# Antibody Fv edits against ferredoxin

Target, ferredoxin: MKVTLIPERCIACGLCQTYSDLFDYHDNGIVKFYQDDQLLAKEVESQPEILEAIKNCPTRALLKD

Starting VH and VL, each numbered sequentially: VH: EVQLVESGGGLVQPGGSLRLSCAASGYISNLPWAHWVRQAPGKGLEWIGGINTEYGYTIFSPKFKGRFTISADTSKNTAYLQMNSLRAEDTAVYYCARQRLFTNFPYWGQGTLVTVSS VL: DIQMTQSPSSLSASVGDRVTITCRASSSVHSLFFHWYQQKPGKAPKLLIYSASTLQSGVPSRFSGSRSGTDFTLTISSLQPEDFATYYCQQLDTYPPLITFGQGTKVEIK

Backbone model:
């Protein structure tokens, strides 16, 4: 499963990390992947918590293929 | 220190239009989202909408979508609220705010008064 | 839509009193997005507590926040003269994004 971030849509709510440690935040609160400040797309195993984070993102700043 | 200054308030007739400005100064690179919140005399706070000032992406309360628009000019560190078809019930102090992670508002301007009256 | 109901709408208290203000959400709200503000007449709101219980920098320790179910509580342990103000709760509804404030609780001197 490929997860893609759309930082320009992110409202800096902090919700996605409550579901999965795949997600982290820059100092400005905008979403990034854990331990990677520049990557915008990542192949990961499909997991329920990642799917919930994507589903519940208020501005749909997280996508899956 | 982050400072926000609203301007453009005043007296306007019903049906009129007005553009408010929120000029930001200080270190704002960690605060990309700007918001507009209003307060009618003697009433509570009402969120209007917000904008990512770097990319122009907006969110709105359904109540104001269509009559009000939000824009930003990053070269001037300024966000704008365009208000159209104004009514008496739009009379309020209009605040701008900058948000931090968890969508809380640690920085507010002083507010600008808009009075809609014949 | 999540509606926030503050209680009481107003209260009168003396310096030194313990004051409790409640904000009830109409449905479940994530504590992360729940915040308290103080507003004095003629001034902008001031962030007091964020994420239900975390004290904003520079806010006196007599302020605290807590949650029980859909009830969020702001407590002032010993009211001071500068605490006479109106207090607002705030939350984020997550889809579509909608920021809402409670209607306010006015704290007046007795």
């Amino acid at each position: 499963m490929k997860v893609t971030l759309i930082p320009e849509r992110c409202i800096a709510c902090g919700l996605c990390q409550t579901y999965s440690d795949l997600f982290d935040y820059h100092d400005n609160g905008i979403v990034k992947f854990y331990q990677d400040d520049q990557l915008l797309a990542k192949e990961v195993e499909s997991q329920p918590e990642i799917l919930e984070a994507i589903k519940n993102c208020p501005t749909r700043a997280l996508l899956k293929d | 220190e982050v400072q926000l200054v609203e301007s453009g308030g005043g007296l306007v007739q019903p049906g009129g239009s007005l553009r408010l400005s929120c000029a930001a100064s200080g270190y704002i690179s960690n605060l990309p989202w700007a918001h507009w919140v209003r307060q009618a005399p003697g009433k509570g706070l009402e969120w209007i909408g917000g904008i990512n000032t770097e990319y122009g992406y907006t969110i709105f309360s359904p109540k104001f979508k269509g009559r009000f628009t939000i824009s930003a000019d990053t070269s001037k560190n300024t966000a704008y609220l365009q208000m159209n078809s104004l009514r008496a019930e739009d009379t309020a102090v209009y605040y701008c705010a900058r948000q931090r992670l968890f969508t809380n508002f640690p920085y507010w301007g002083q507010g600008t008064l808009v009075t809609v009256s014949s | 839509d999540i509606q926030m109901t503050q209680s009481p709408s107003s209260l009168s208290a003396s310096v030194g009193d313990r004051v409790t203000i409640t904000c009830r959400a109409s449905s479940s709200v994530h504590s992360l997005f729940f915040h308290w503000y103080q507003q004095k007449p003629g001034k902008a709101p001031k962030l007091l507590i964020y994420s239900a219980s975390t004290l904003q920098s520079g806010v006196p320790s007599r302020f605290s926040g807590s949650r029980s179910g859909t009830d969020f509580t702001l407590t002032i342990s010993s009211l001071q003269p500068e605490d006479f103000a109106t207090y607002y709760c705030q939350q984020l509804d997550t889809y579509p994004p909608l920021i809402t404030f409670g209607q306010g609780t006015k704290v007046e001197i007795k």

All structures and binding effects described here are computed predictions; none are measured.

## The VH loops and nearby CDR-L3

Trial 1 changes N to H at VH position 30, where the asparagine lies against target D27 and N28. What this edit produces is tighter predicted binding, and it is carried forward in the parent, the best design so far. The histidine keeps only the N28 contact. Its ring may fit there better, but the contacts alone do not explain the gain.

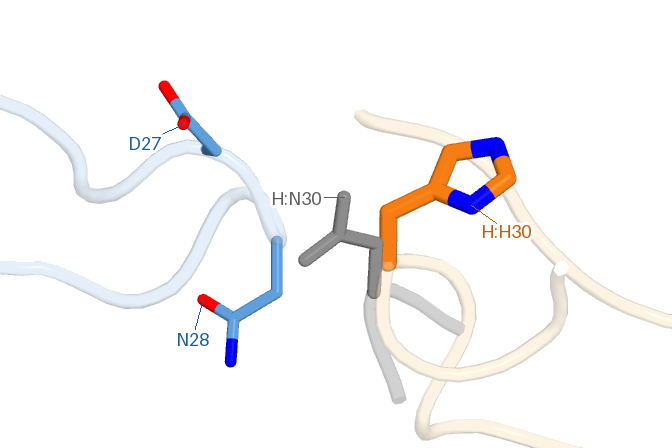
N to H at VH position 30 near target D27 and N28, with the old side chain gray, the new one orange and the target blue. Only one of the repeated predictions is pictured each time, with dashes for its possible hydrogen bonds; some don't hold up in repeat predictions, and the text doesn't count them.

Trial 2 changes N to D at VH position 52, I to V at 59 and L to F at 101. In the parent, N52 grazes target E8 and C10, I59 meets target I11, and L101 rests on target A12, Y25 and G29. When these edits are modeled, the complex is greatly destabilized, so the parent stays. The binder cannot be placed reliably, leaving no contacts to show which edit is responsible.

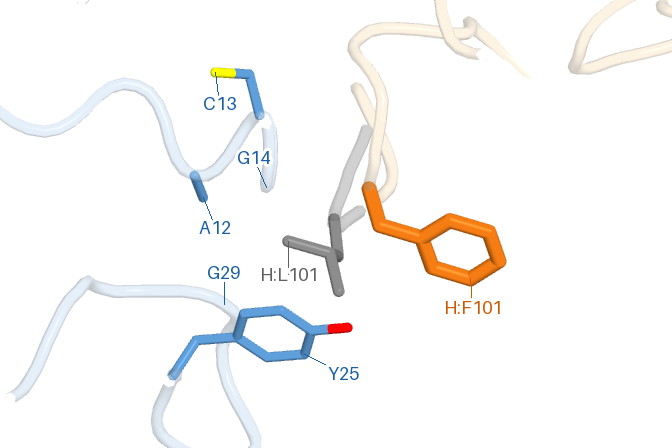
L to F at VH position 101, with target A12, G14, Y25 and G29.

Trial 3 changes L to E at VH position 101, over target A12, Y25 and G29. Predicted affinity turns out far lower, and the edit is dropped. The glutamate only brushes A12, and VL L32 leaves target G14. A carboxylate is costly to strip of water, and this uncharged patch probably offers little in return.

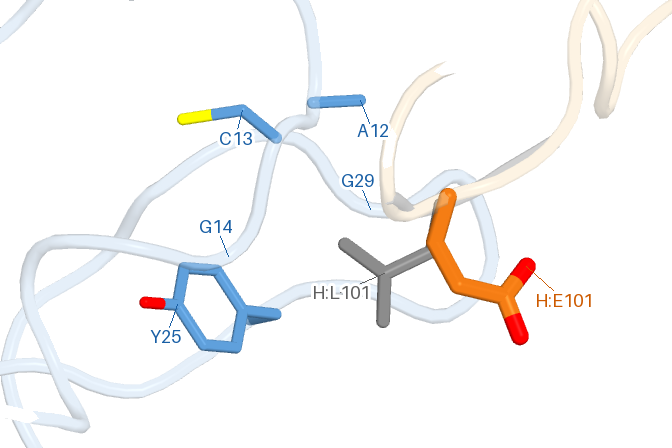
L to E at VH position 101, with target A12, Y25 and G29.

Trial 4 changes W to Y at VH position 33, Y to S at VH 57 and P to I at VL 97. VH W33 covers target C10 and I11 and hydrogen-bonds to the C10 backbone, VH Y57 meets target R9, and VL P97 meets target T59. The binder is now predicted to bind far less readily, and the set is dropped.

VH Y33 keeps the tryptophan's contacts, VH S57 trades R9 for a hydrogen bond to the target E8 backbone, and VL I97 reaches target I11 and P58. These contacts do not explain so large a loss, though reduced aromatic surface may contribute.

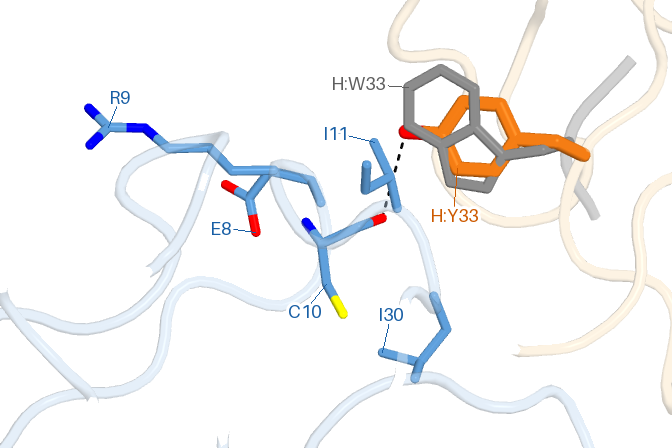
W to Y at VH position 33, with target C10 and I11.

## The VL loops and CDR-H3

Trial 5 changes F to N at VL position 33, whose ring lies on target C13 and L15. With this edit, predicted binding gets better, and N33 joins the parent. The asparagine still touches L15 and now hydrogen-bonds to the C13 backbone, while VH N52 bonds to the target E8 backbone. An amide probably suits this loop because it can pair with a main-chain group as a phenyl ring cannot.

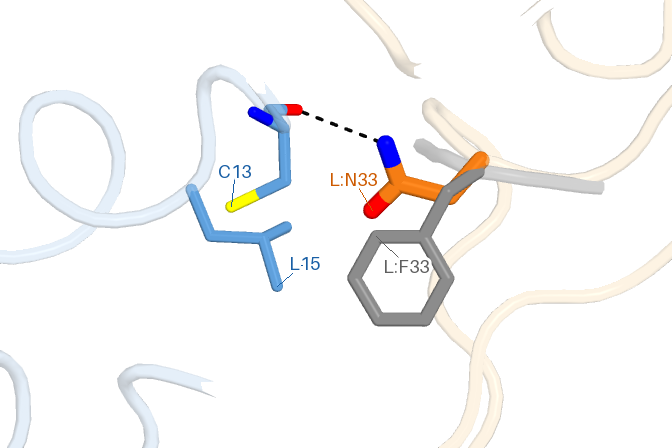
F to N at VL position 33, with target C13 and L15.

Trial 6 changes T to G at VL position 94, which contacts target N56. The edit produces essentially unaltered binding in the prediction and is not kept. Glycine only skims target P58, but VL Y95 gains target R60 and VL P97 gains target P58 and T59, which may compensate.

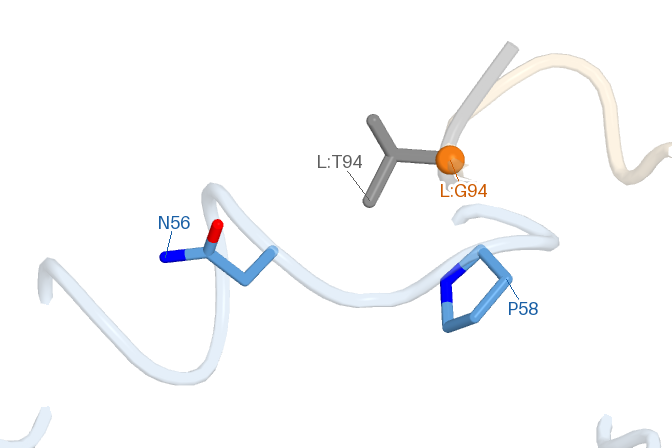
T to G at VL position 94, with target N56 and P58.

Trial 7 changes R to Q at VH position 100, T to Y at VH 103 and L to R at VL 98. VH T103 sits against target I11, while VH R100 only grazes target A12 and VL L98 grazes target P58 and T59. When the set is modeled, the complex is destabilized, so the parent stands.

VH Q100 still grazes A12, VH Y103 keeps I11 and adds a main-chain hydrogen bond with A12, and VL R98 finds no lasting partner. VH I59, VL N33 and VL L92 lose contacts, so the larger side chains may displace their neighbors.

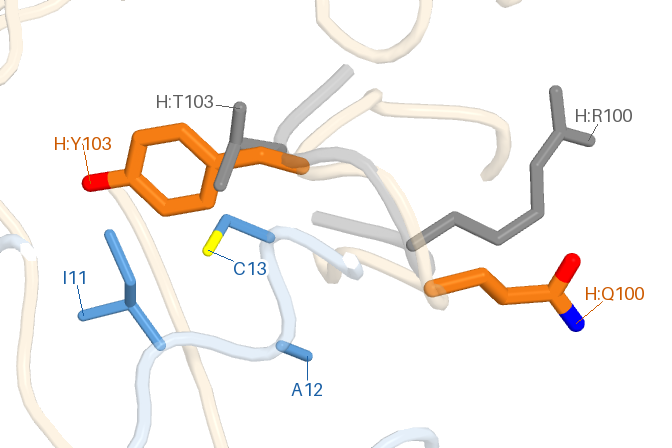
T to Y at VH position 103 and R to Q at 100, with target I11, A12 and C13.

Trial 8 changes I to L at VL position 99, just within reach of target I11. Predicted affinity turns out about unchanged, and the edit is left out. Leucine is equally marginal there, probably because an isomer adds little reach.

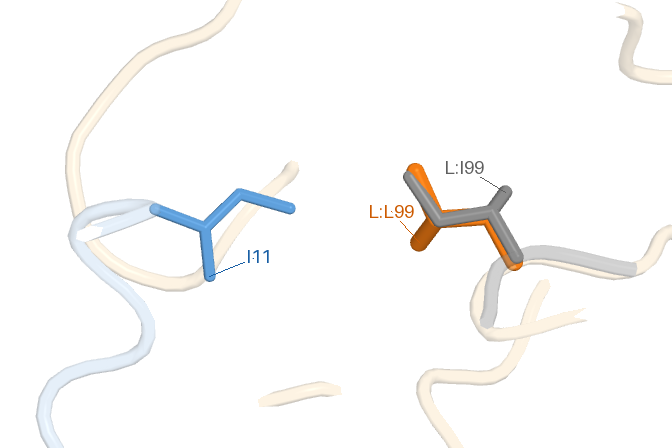
I to L at VL position 99, with target I11.

## CDR-H1, CDR-H2 and their surroundings

Trial 9 changes P to E at VH position 32, W to G at VH 33 and L to F at VL 32. The proline touches target N28 and I30, the tryptophan holds target C10 and I11, and the leucine touches target L15. The binder is now expected to bind far less readily, and the edits are discarded.

VH E32 keeps the proline's contacts and hydrogen-bonds to N28, and VL F32 moves to target T18. However, VH G33 makes no stable contact, and VH T103 loses I11. Removing the indole is a plausible cause, though it is not tested alone.

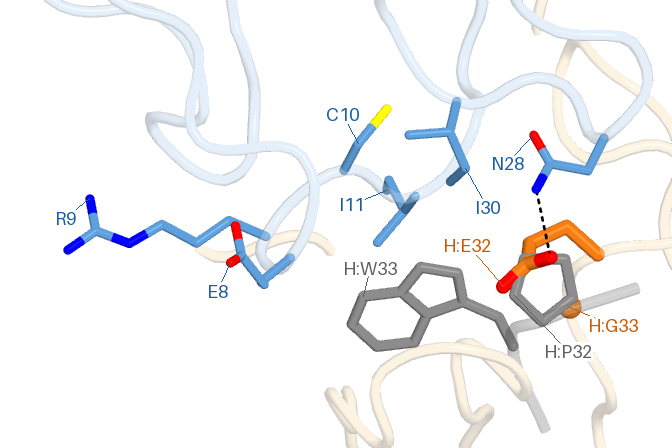
P to E at VH position 32 and W to G at 33, with target C10, I11, N28 and I30.

Trial 10 changes S to T at VH position 29, which has only a glancing contact with target N28. Here predicted binding stays about where it was, and the parent is retained. Threonine has no consistent partner, suggesting that this position is peripheral.

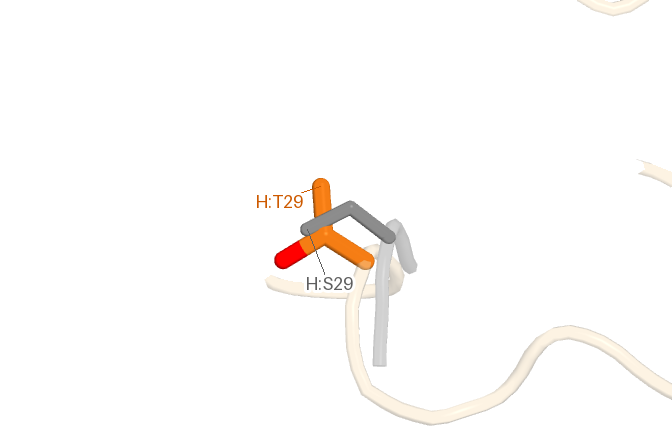
S to T at VH position 29, with no target residue close enough to draw.

Trial 11 changes Y to A at VH position 57, T to F at VH 103 and D to K at VL 93. The old residues touch target R9, I11 and, faintly, P58, respectively. What these edits produce is weaker predicted binding, so none is kept.

VH A57 loses R9 and only brushes target E8, VH F103 stays on I11, and VL K93 has no lasting contact. VH N52 also loses its bond to E8. As in trials 4 and 7, shrinking VH 57 or enlarging VH 103 may be costly, but neither edit is isolated.

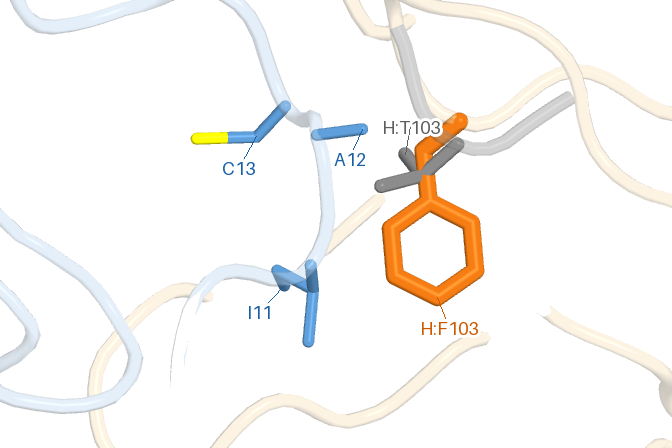
T to F at VH position 103, with target I11, A12 and C13.

Trial 12 changes Y to F at VH position 55, which leans on target E8. When it is modeled, the complex is essentially unaffected, and tyrosine stays. Phenylalanine makes the same contact, so the hydroxyl appears dispensable.

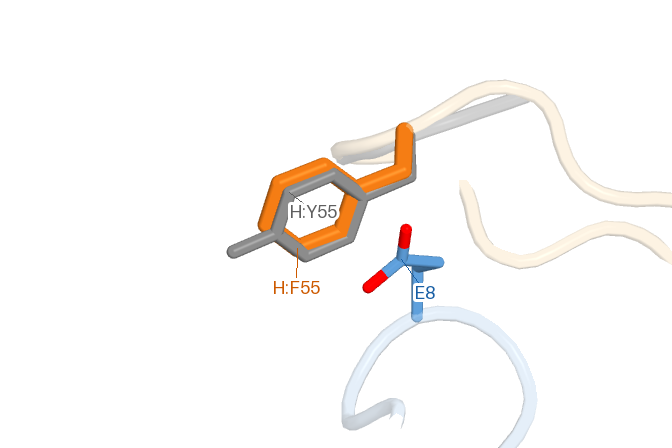
Y to F at VH position 55, with target E8.

## CDR-H3, CDR-L3 and the flanking loops

Trial 13 changes H back to N at VH position 30, L to F at VH 101 and I to F at VL 99. The histidine touches target N28, the leucine touches target A12 and G29, and the isoleucine hardly reaches target I11. Predicted affinity turns out higher, and all three edits enter the parent.

VH N30 keeps N28, VH F101 spans target A12, G14, Y25 and G29, and VL F99 settles against I11. The rings probably fill space that the aliphatic side chains leave open, although no single edit can be credited. VH F101 also appears in trial 2, so that loss likely reflects the accompanying edits or the different parent.

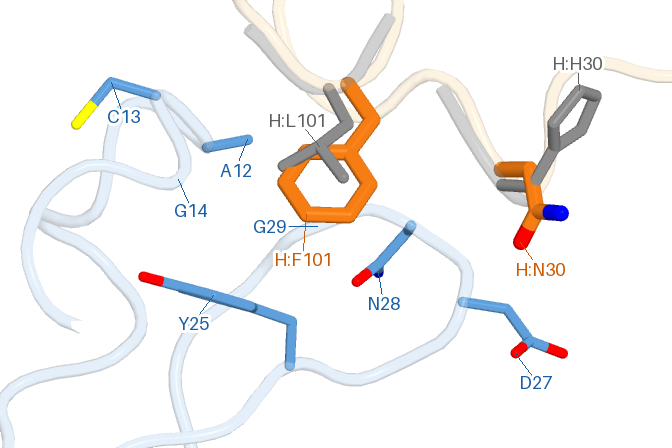
L to F at VH position 101 and H to N at 30, with target A12, G14, Y25, N28 and G29.

Trial 14 changes F to V at VH position 102, which lies on target G14 and shares a main-chain hydrogen bond with target A12. The binder is predicted to bind much as before, and the edit is not adopted. Valine keeps the bond, which needs no ring, and VL L32 takes over G14, possibly offsetting that lost contact.

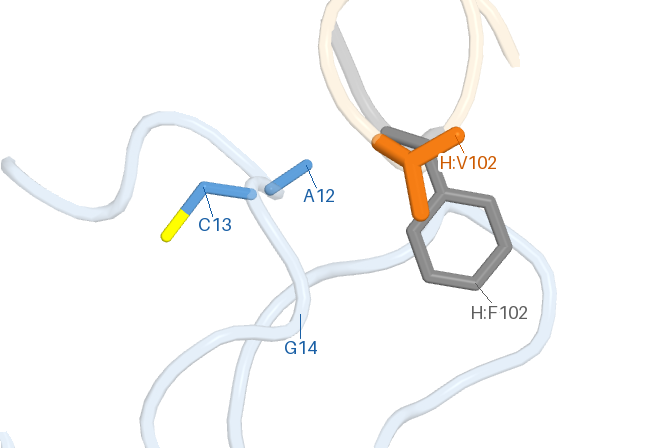
F to V at VH position 102, with target A12, C13 and G14.

Trial 15 changes T to S at VL position 94, against target N56. With serine, predicted binding stays roughly level, so threonine remains. Like glycine earlier, serine gives up N56 and only skims target P58, suggesting that the N56 contact is worth little.

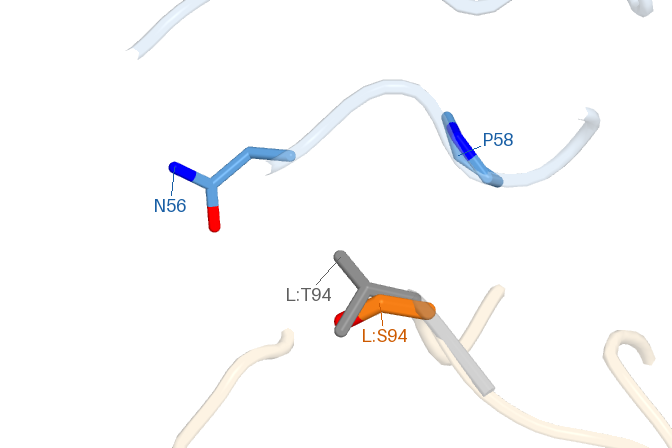
T to S at VL position 94, with target N56 and P58.

Trial 16 changes P to I at VH position 32, which touches target I30. This produces about the same predicted binding, and the parent stands. Isoleucine keeps the contact, so either nonpolar side chain seems adequate.

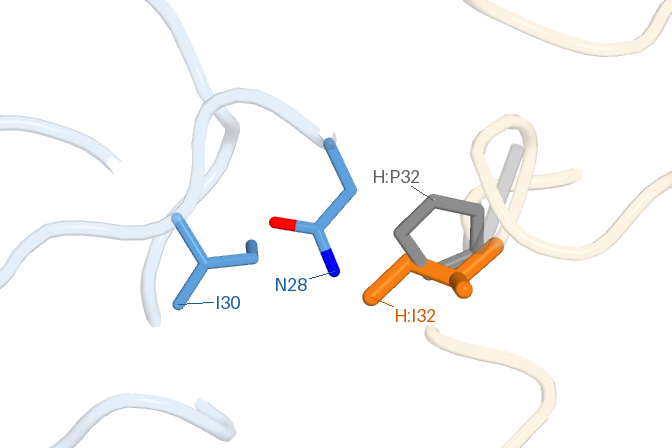
P to I at VH position 32, with target N28 and I30.

Trial 17 changes L to Y at VL position 98, which rests on target P58. The modeled complex is largely unaffected, and leucine stays. Tyrosine meets the same proline, and its extra bulk apparently finds nothing more to engage.

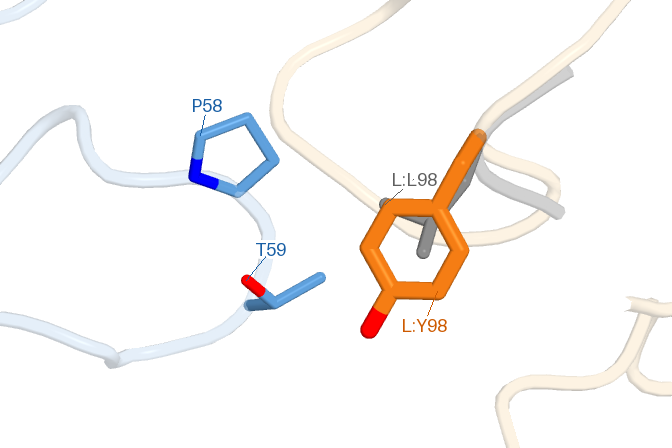
L to Y at VL position 98, with target P58 and T59.

Trial 18 changes W to M at VH position 33, Q to L at VH 99 and N to W at VL 33. The old residues hydrogen-bond to the target backbone at C10, I11 and C13, respectively, and also lie against those residues. Predicted affinity turns out far lower, and the set is dropped.

VH M33 touches only I11 and VH L99 scarcely reaches it, while VL W33 keeps the C13 bond and adds target L15 and P58. VH N52 also loses its bond to target E8. Methionine and leucine side chains cannot donate hydrogen bonds, so unpaired target backbone is a likely cause.

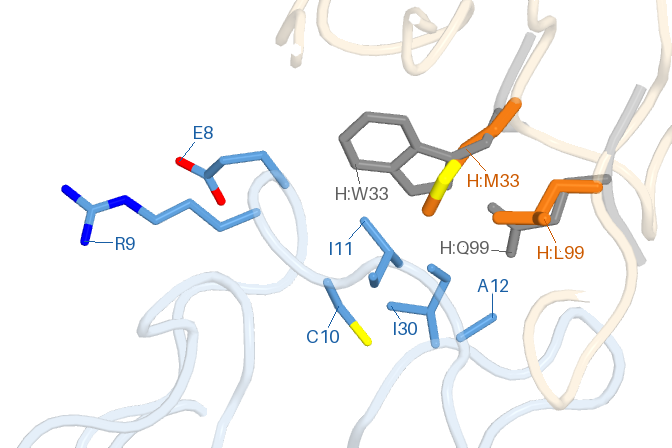
W to M at VH position 33 and Q to L at 99, with target C10, I11 and A12.

## The whole interface

The best design is the parent from trial 13, predicted to bind far better than the start. It carries L to F at VH position 101, F to N at VL 33 and I to F at VL 99.

Final design: VH: EVQLVESGGGLVQPGGSLRLSCAASGYISNLPWAHWVRQAPGKGLEWIGGINTEYGYTIFSPKFKGRFTISADTSKNTAYLQMNSLRAEDTAVYYCARQRFFTNFPYWGQGTLVTVSS VL: DIQMTQSPSSLSASVGDRVTITCRASSSVHSLNFHWYQQKPGKAPKLLIYSASTLQSGVPSRFSGSRSGTDFTLTISSLQPEDFATYYCQQLDTYPPLFTFGQGTKVEIK

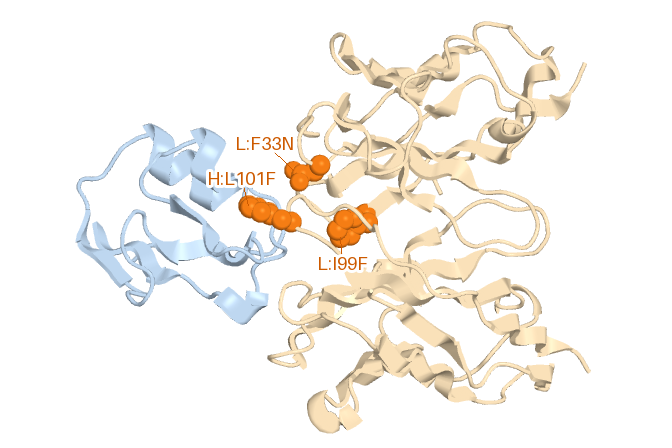
The final complex, with the target pale blue, the binder pale orange and side chains that differ from the start as orange spheres.

The predictions favor a binder that hydrogen-bonds along the target backbone from E8 to C13. VH N52 pairs with E8, VH W33 with C10, VH Q99 with I11, the main chain of VH 102 with A12, and VL N33 with C13. Of these, only the small amide at VL 33 shows its benefit in a single edit. Around those bonds, the predictions favor nonpolar cover, with phenylalanine at VH 101 over target A12, G14, Y25 and G29, and at VL 99 against target I11.

VH 29, 32, 55 and 102 and VL 94 and 98 tolerate the single edits tried, without clear gain. The predictions argue against an acidic side chain at VH 101 and, on the less certain evidence of combined edits, against replacing VH W33 or Q99, shrinking VH Y57 or putting a large ring at VH 103.